Student: The target is a YlxR family protein from Bacillota. Its sequence is: MKKPVVRTCIACRQEKEKKQMLRIVRDKDGNIKLDFTGKASGRGAYICDDPACIEKCVRHKLIGRALNAPVSDEVYEYIAKEYAKSKN

The starting design is a 92-residue minibinder: GISQEEIDRIISATLDYLRSILDAESGKLSKYESIDDVKDDFSQRSLLWQDKNFPELLNGEPTEEQENKIKSILGDEMDKIVREYYKKYVEQ

Modelled complex:
């Protein structure tokens, strides 16, 4: 059995299987979004598919540091809304 | 604020660390799905290392301008380094 591919969550800092995580991507145009395919081009970072990790990410503004880019409050609000929407 | 010397040291140390882990794992790079998959993994590991080794970045000591400068330089330079290794060990 092959070892699962793991990545570290930007919020809880624990290693989890990549397939069980959400990718946040900054594309070449500078747009930051949730990448549900895992294949969007650009810089990416991983976060647990867990409301607690999303909430911590938004509260502590973890995306800008993770993607080496300035990230506005509106983007964090957008990410939180997109996550909530994905659970409906 | 922090000094320009500390900014330069943080950037240099972080990029040196990225090169060190890419060197150590260069034989595994061909197993990644894409260059972006390599960037996602190795750049994130380098930034987590930076957090551990330079806690002043997390304490609010840098100005917003300094933080943006560090991010811009690291983003560009880390992308260049990963492309260098991907080209050498995956694309040839």
């Amino acid at each position: 059995m092959k070892k699962p591919v793991v990545r570290t969550c930007i919020a809880c800092r624990q290693e989890k299987e990549k397939k069980q995580m959400l990718r946040i991507v900054r594309d070449k145009d500078g747009n930051i979004k949730l990448d549900f395919t895992g294949k969007a081009s650009g810089r990416g970072a991983y976060i647990c598919d867990d409301p607690a990790c999303i909430e911590k990410c938004v509260r502590h503004k973890l995306i800008g540091r993770a993607l080496n880019a300035p990230v506005s409050d509106e983007v964090y609000e957008y990410i939180a809304k997109e996550y909530a929407k994905s659970k409906n | 604020g922090i000094s320009q010397e500390e900014i330069d040291r943080i950037i240099s140390a972080t990029l040196d660390y990225l090169r060190s882990i890419l060197d150590a794992e260069s034989g595994k790079l061909s197993k990644y799905e894409s260059i972006d998959d390599v960037k996602d993994d190795f750049s994130q590991r380098s930034l987590l290392w930076q957090d551990k080794n330079f806690p002043e970045l997390l304490n609010g000591e840098p100005t917003e301008e300094q933080e943006n400068k560090i991010k811009s330089i690291l983003g560009d330079e880390m992308d260049k380094i990963v492309r260098e290794y991907y080209k050498k060990y995956v694309e040839q």

Where does it sit?

Tutor: Mainly through helices 2 and 4, it covers a site rich in positive charge, including target R7, R13, K18, R23, R43 and R65, and reaches the target loop from N68 to P70. All structures and binding effects here are computed, and none has been measured.

Student: Does the binder replacement D41E weaken its hold?

Tutor: Yes, the predicted hold is far weaker. D41, on helix 2, rests against target R7 and forms a salt bridge with it. Glutamate keeps the charge but adds a carbon, so reach may matter. The mutant has no reliable pose to check this against.

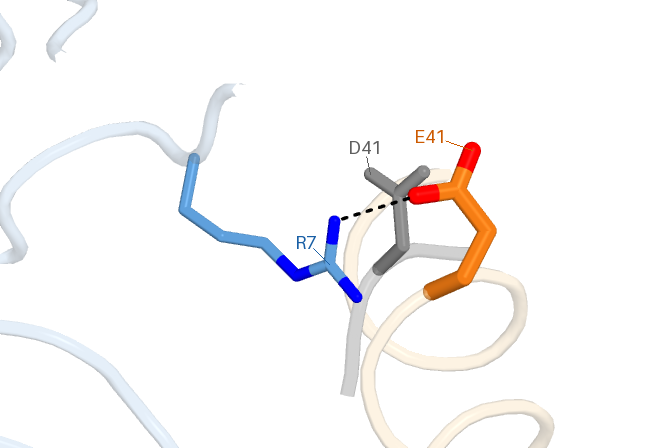
D41E beside target R7, with the old side chain gray, the new one orange and target residues blue. These views use one predicted model apiece and draw its polar contacts as dashes; the discussion ignores those that don't recur across predictions.

Student: Do Q44N, K71F and G75T together improve on the start?

Tutor: No, predicted binding declines sharply, with no settled pose. Originally, Q44 on helix 2 grazes target I10, while on helix 4, K71 lies against target G64, N68 and A69, and G75 makes a backbone hydrogen bond to target R43. No single replacement can be blamed.

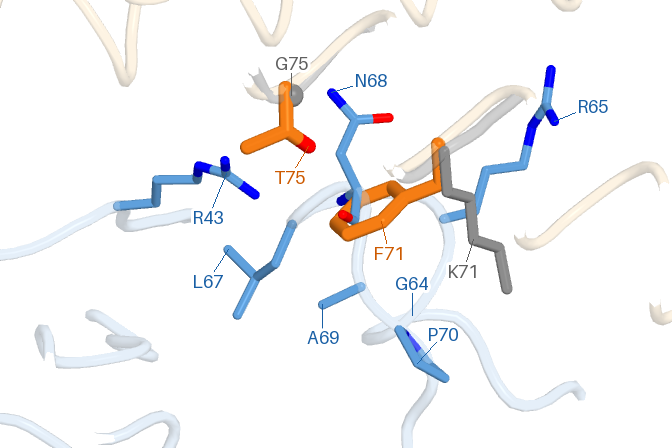
K71F and G75T laid onto the earlier pose, near target R43, G64, N68 and A69.

Student: Which way do Y32E, D40M and D79W push binding?

Tutor: Far downward in the prediction. Y32, in a loop, only brushes target R7, but D40 on helix 2 pairs with target R23, and D79 on helix 4 with target R43. Losing both acids plausibly hurts, though the new contacts are uncertain.

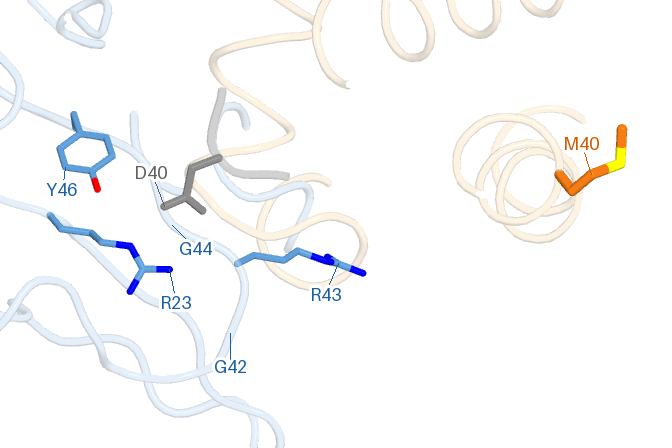
D40M laid onto the earlier pose, near target R23, G44 and Y46.

Student: Does K71E with K87E loosen the hold?

Tutor: Yes, the modeled hold loosens greatly, and no clear pose emerges. Both sit on helix 4, where K87 has no lasting target contact. Position 71 faces uncharged target residues, which may offer an acid little despite the site's overall positive charge.

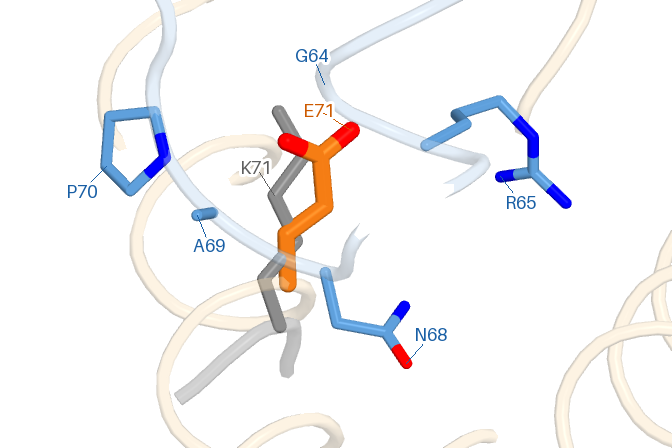
K71E near target G64, N68 and A69.

Student: Is binding better with Y32R, D36S and D37E?

Tutor: No, it is predicted to be much worse. On helix 2, D36 hydrogen-bonds to target S41 and the G42 backbone, and D37 bridges target R7 and K18. The mutant cannot be placed reliably, but removing an acid and adding arginine may suit this basic patch poorly.

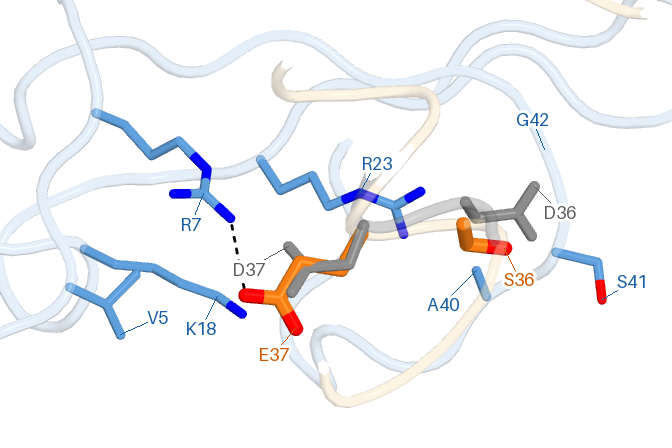
D36S and D37E near target R7, K18, S41 and G42.

Student: Where do D36A, L47I and L74I take binding?

Tutor: Steeply down in the model, leaving the pose uncertain. Alanine cannot make aspartate's side-chain hydrogen bonds. L47 on helix 2 lies against target A66 and N68, and L74 on helix 4 grazes that asparagine, so altered branching could also contribute.

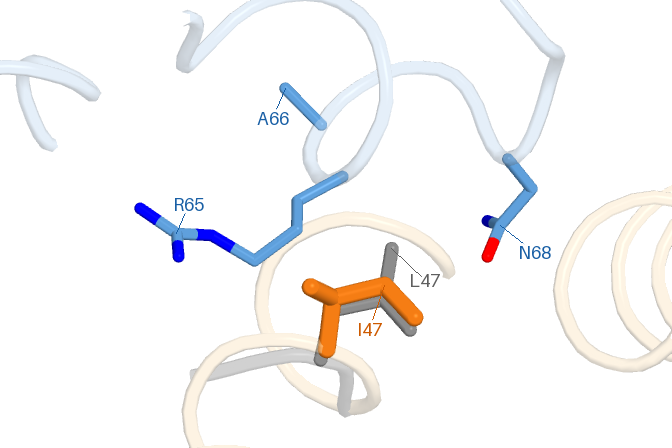
L47I near target R65, A66 and N68.

Student: Do N68F and G75W, on the binder's helix 4, reduce its hold?

Tutor: Yes, the expected reduction is large. Binder N68 only skims target P70, whereas both new rings meet target N68, and W75 also meets target R43. However, position 75 loses its backbone hydrogen bond, and D36 and L47 lose target G42 and A66, respectively. The bulk may displace helix 2.

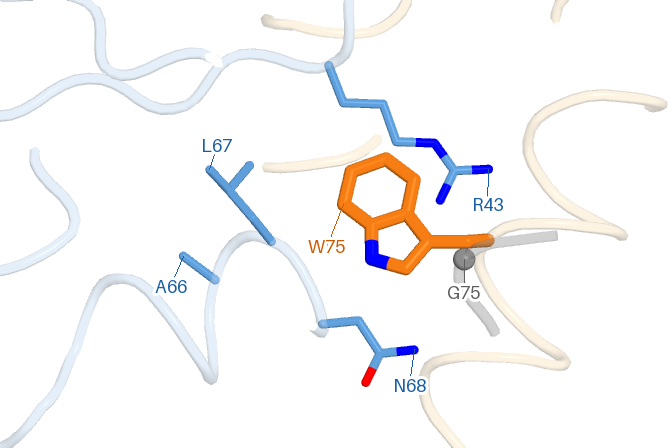
G75W near target R43 and N68.

Student: Does D76Q improve binding?

Tutor: No, computed binding falls sharply, with no dependable pose. D76 on helix 4 forms a salt bridge with target R43. Glutamine is polar but neutral, which suggests the charge matters.

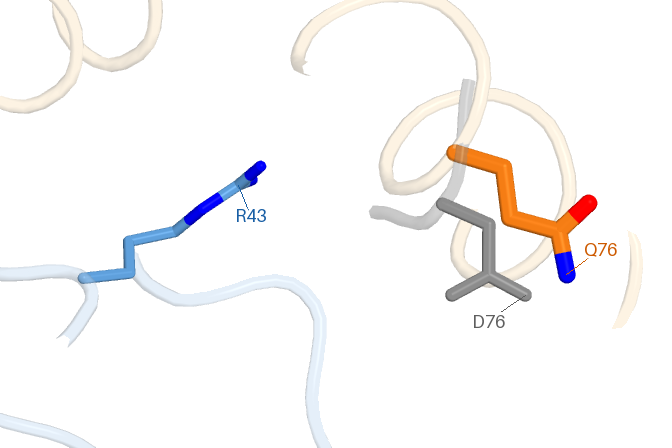
D76Q beside target R43.

Student: In which direction does L48E push binding?

Tutor: Downward, by prediction. L48 on helix 2 nestles against target T8 and R13. Glutamate gains a salt bridge to that arginine, but D51 loses its own, and D41 loses its bridge to target R7. The new acid may simply compete with an existing one.

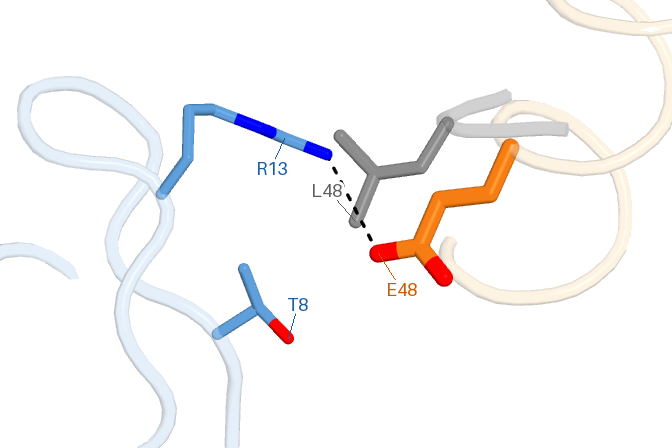
L48E near target T8 and R13.

Student: Does K71L weaken the hold?

Tutor: No, the predicted hold becomes far firmer, making this the best design so far. Leucine keeps lysine's contacts with target G64, N68 and A69 and adds target R65. It probably helps by offering a compact nonpolar surface and removing positive charge near an arginine. Elsewhere, Q44 gains contact with target R7, while L58 loses target R65.

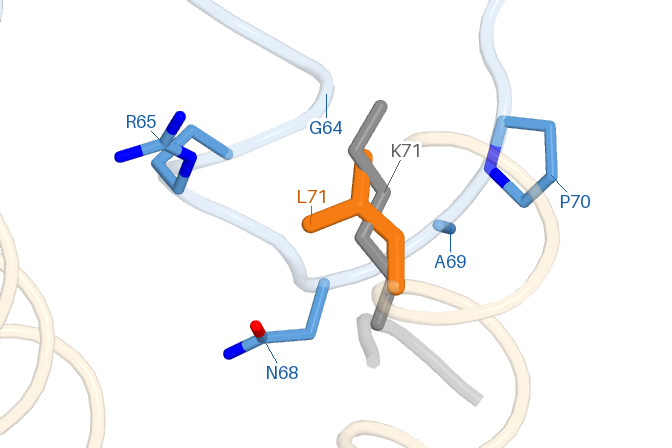
K71L near target G64, R65, N68 and A69.

Student: With K71L carried forward, do D36L, Q50Y and D79T improve binding?

Tutor: No, modeled binding drops steeply, and the placement is unclear. Q50 on helix 2 hardly reaches target R65 and N68. Removing D36's polar contacts and D79's pairing with target R43 seems a likelier cause, but the effects are inseparable.

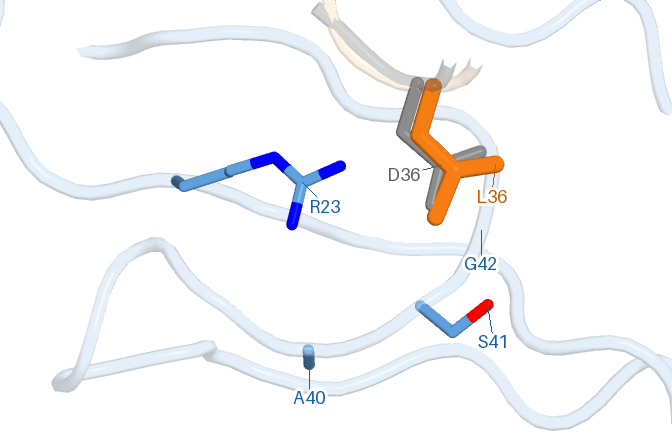
D36L laid onto the earlier pose, near target S41 and G42.

Student: Which way does S43E with D79M move binding?

Tutor: Far down, as computed, without a trustworthy pose. Binder S43, on helix 2, lightly touches target R43 and A66. Methionine cannot keep D79's salt bridge, and the added glutamate may fail to compensate or may itself crowd the interface.

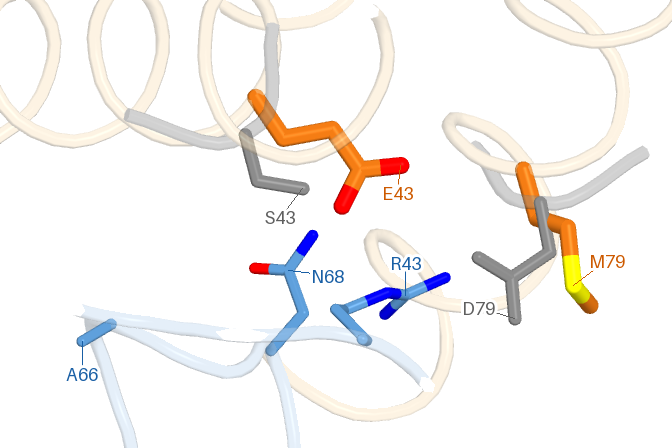
S43E and D79M near target R43, A66 and N68.

Student: Does Q44L reduce the hold?

Tutor: Yes, the predicted loss is large. In the best design so far, Q44 lies against target R7 and T8 and hydrogen-bonds to the latter's backbone. Leucine's side chain cannot make that bond, and its branching may fit badly, though its contacts are unresolved.

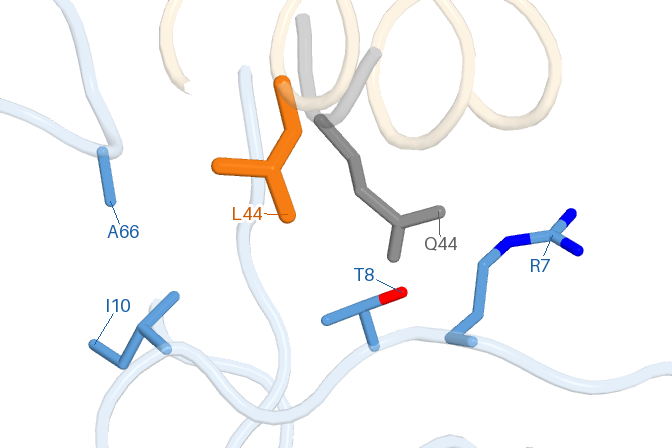
Q44L near target R7, T8 and I10.

Student: Against the best design so far, do K39G and D79E improve binding?

Tutor: Yes, predicted binding improves, and both are kept. K39 on helix 2 has no stable contact, while glycine just brushes target R43. E79 retains the salt bridge to that arginine and D40 gains one, although G75 loses its hydrogen bond. Removing lysine or lengthening the acid may help the arginine settle between the helices.

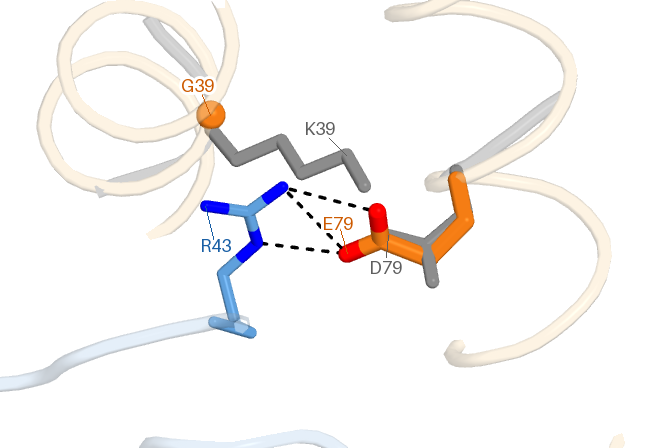
K39G and D79E beside target R43.

Student: Where does E79W send binding from there?

Tutor: Sharply downward in the model. Tryptophan only grazes target R43, and the salt bridges to it from both positions 79 and 40 disappear. This single replacement supports the need for an acid at 79.

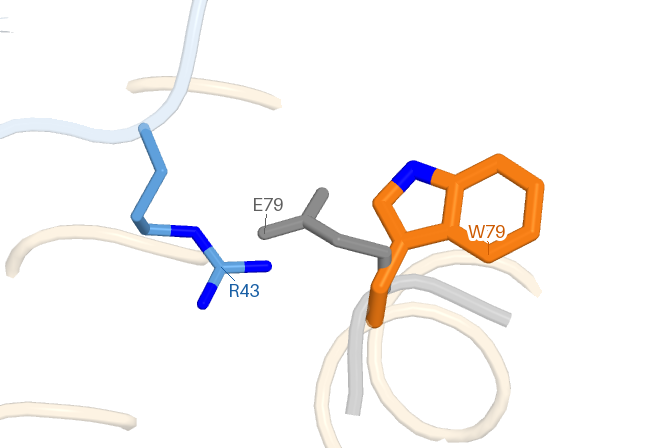
E79W beside target R43.

Student: Do K31L, Q44M and E56F loosen the hold?

Tutor: No, the expected hold is firmer, and all three are kept. M44 gives up glutamine's hydrogen bond but lies against target T8 and I10. Being unbranched and flexible, it may fit where leucine does not. Q50 gains a hydrogen bond to target R65, while D41 loses its salt bridge. Positions 31 and 56, on helices 1 and 3, make no steady target contact before or after, yet could still contribute.

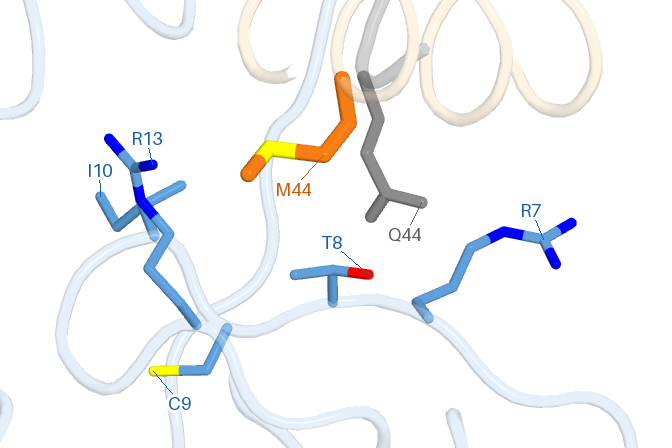
Q44M near target R7, T8 and I10.

Student: Does adding D40W improve binding?

Tutor: No, predicted binding is far worse, with no convincing pose. D40 bridges target R23 and R43, hydrogen-bonds to the target G44 backbone and touches target Y46. A large neutral ring probably cannot fit there or replace those bonds.

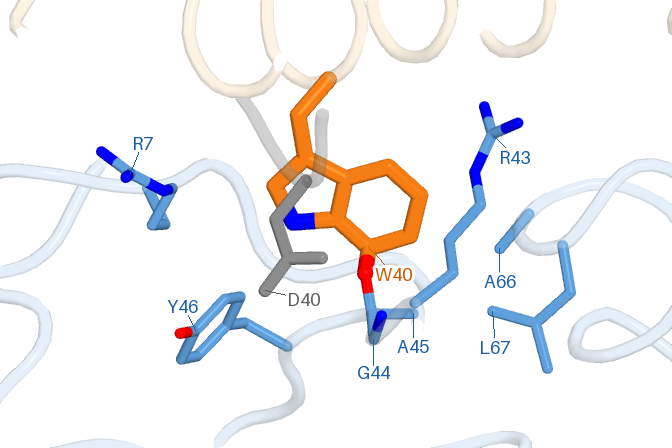
D40W near target R43, G44 and Y46.

Student: Which design is best overall?

Tutor: The one carrying K31L, K39G, Q44M, E56F, K71L and D79E. It has a confidently modeled interface and is predicted to bind far better than the start. Its sequence is: GISQEEIDRIISATLDYLRSILDAESGKLSLYESIDDVGDDFSMRSLLWQDKNFPFLLNGEPTEEQENKILSILGDEMEKIVREYYKKYVEQ

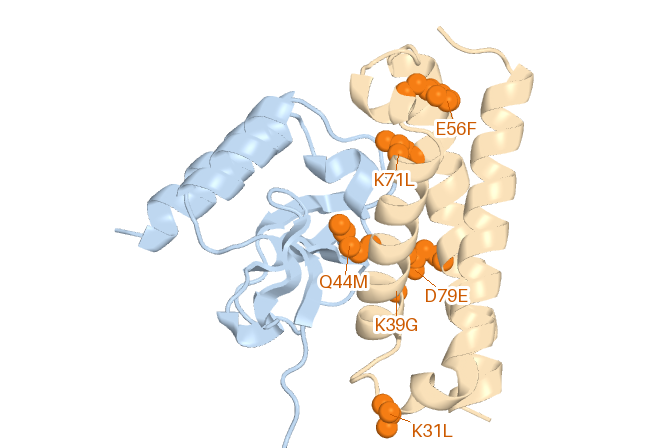
The final complex, with the target pale blue, the binder pale orange and side chains that differ from the start as orange spheres.

Student: What does this target want from a binder?

Tutor: The predictions favor precisely placed acids: E33 and D37 at target K18, D37 and the short D41 at target R7, D40 between target R23 and R43, D51 at target R13 and R65, and E79 at target R43. They also favor keeping D76, and probably D36 beside target G42.

Among those acids, they favor moderately sized nonpolar side chains. The clearest case is L71 against target G64, R65 and the following loop. L47 and L48 add packing, as does M44, though its benefit is never isolated.

They disfavor tryptophan in place of the acids at 40 and 79, leucine at 44, glutamate at 41 or 48, and paired bulky rings at 68 and 75. Even on this basic surface, an acid appears to help only when its position and reach fit.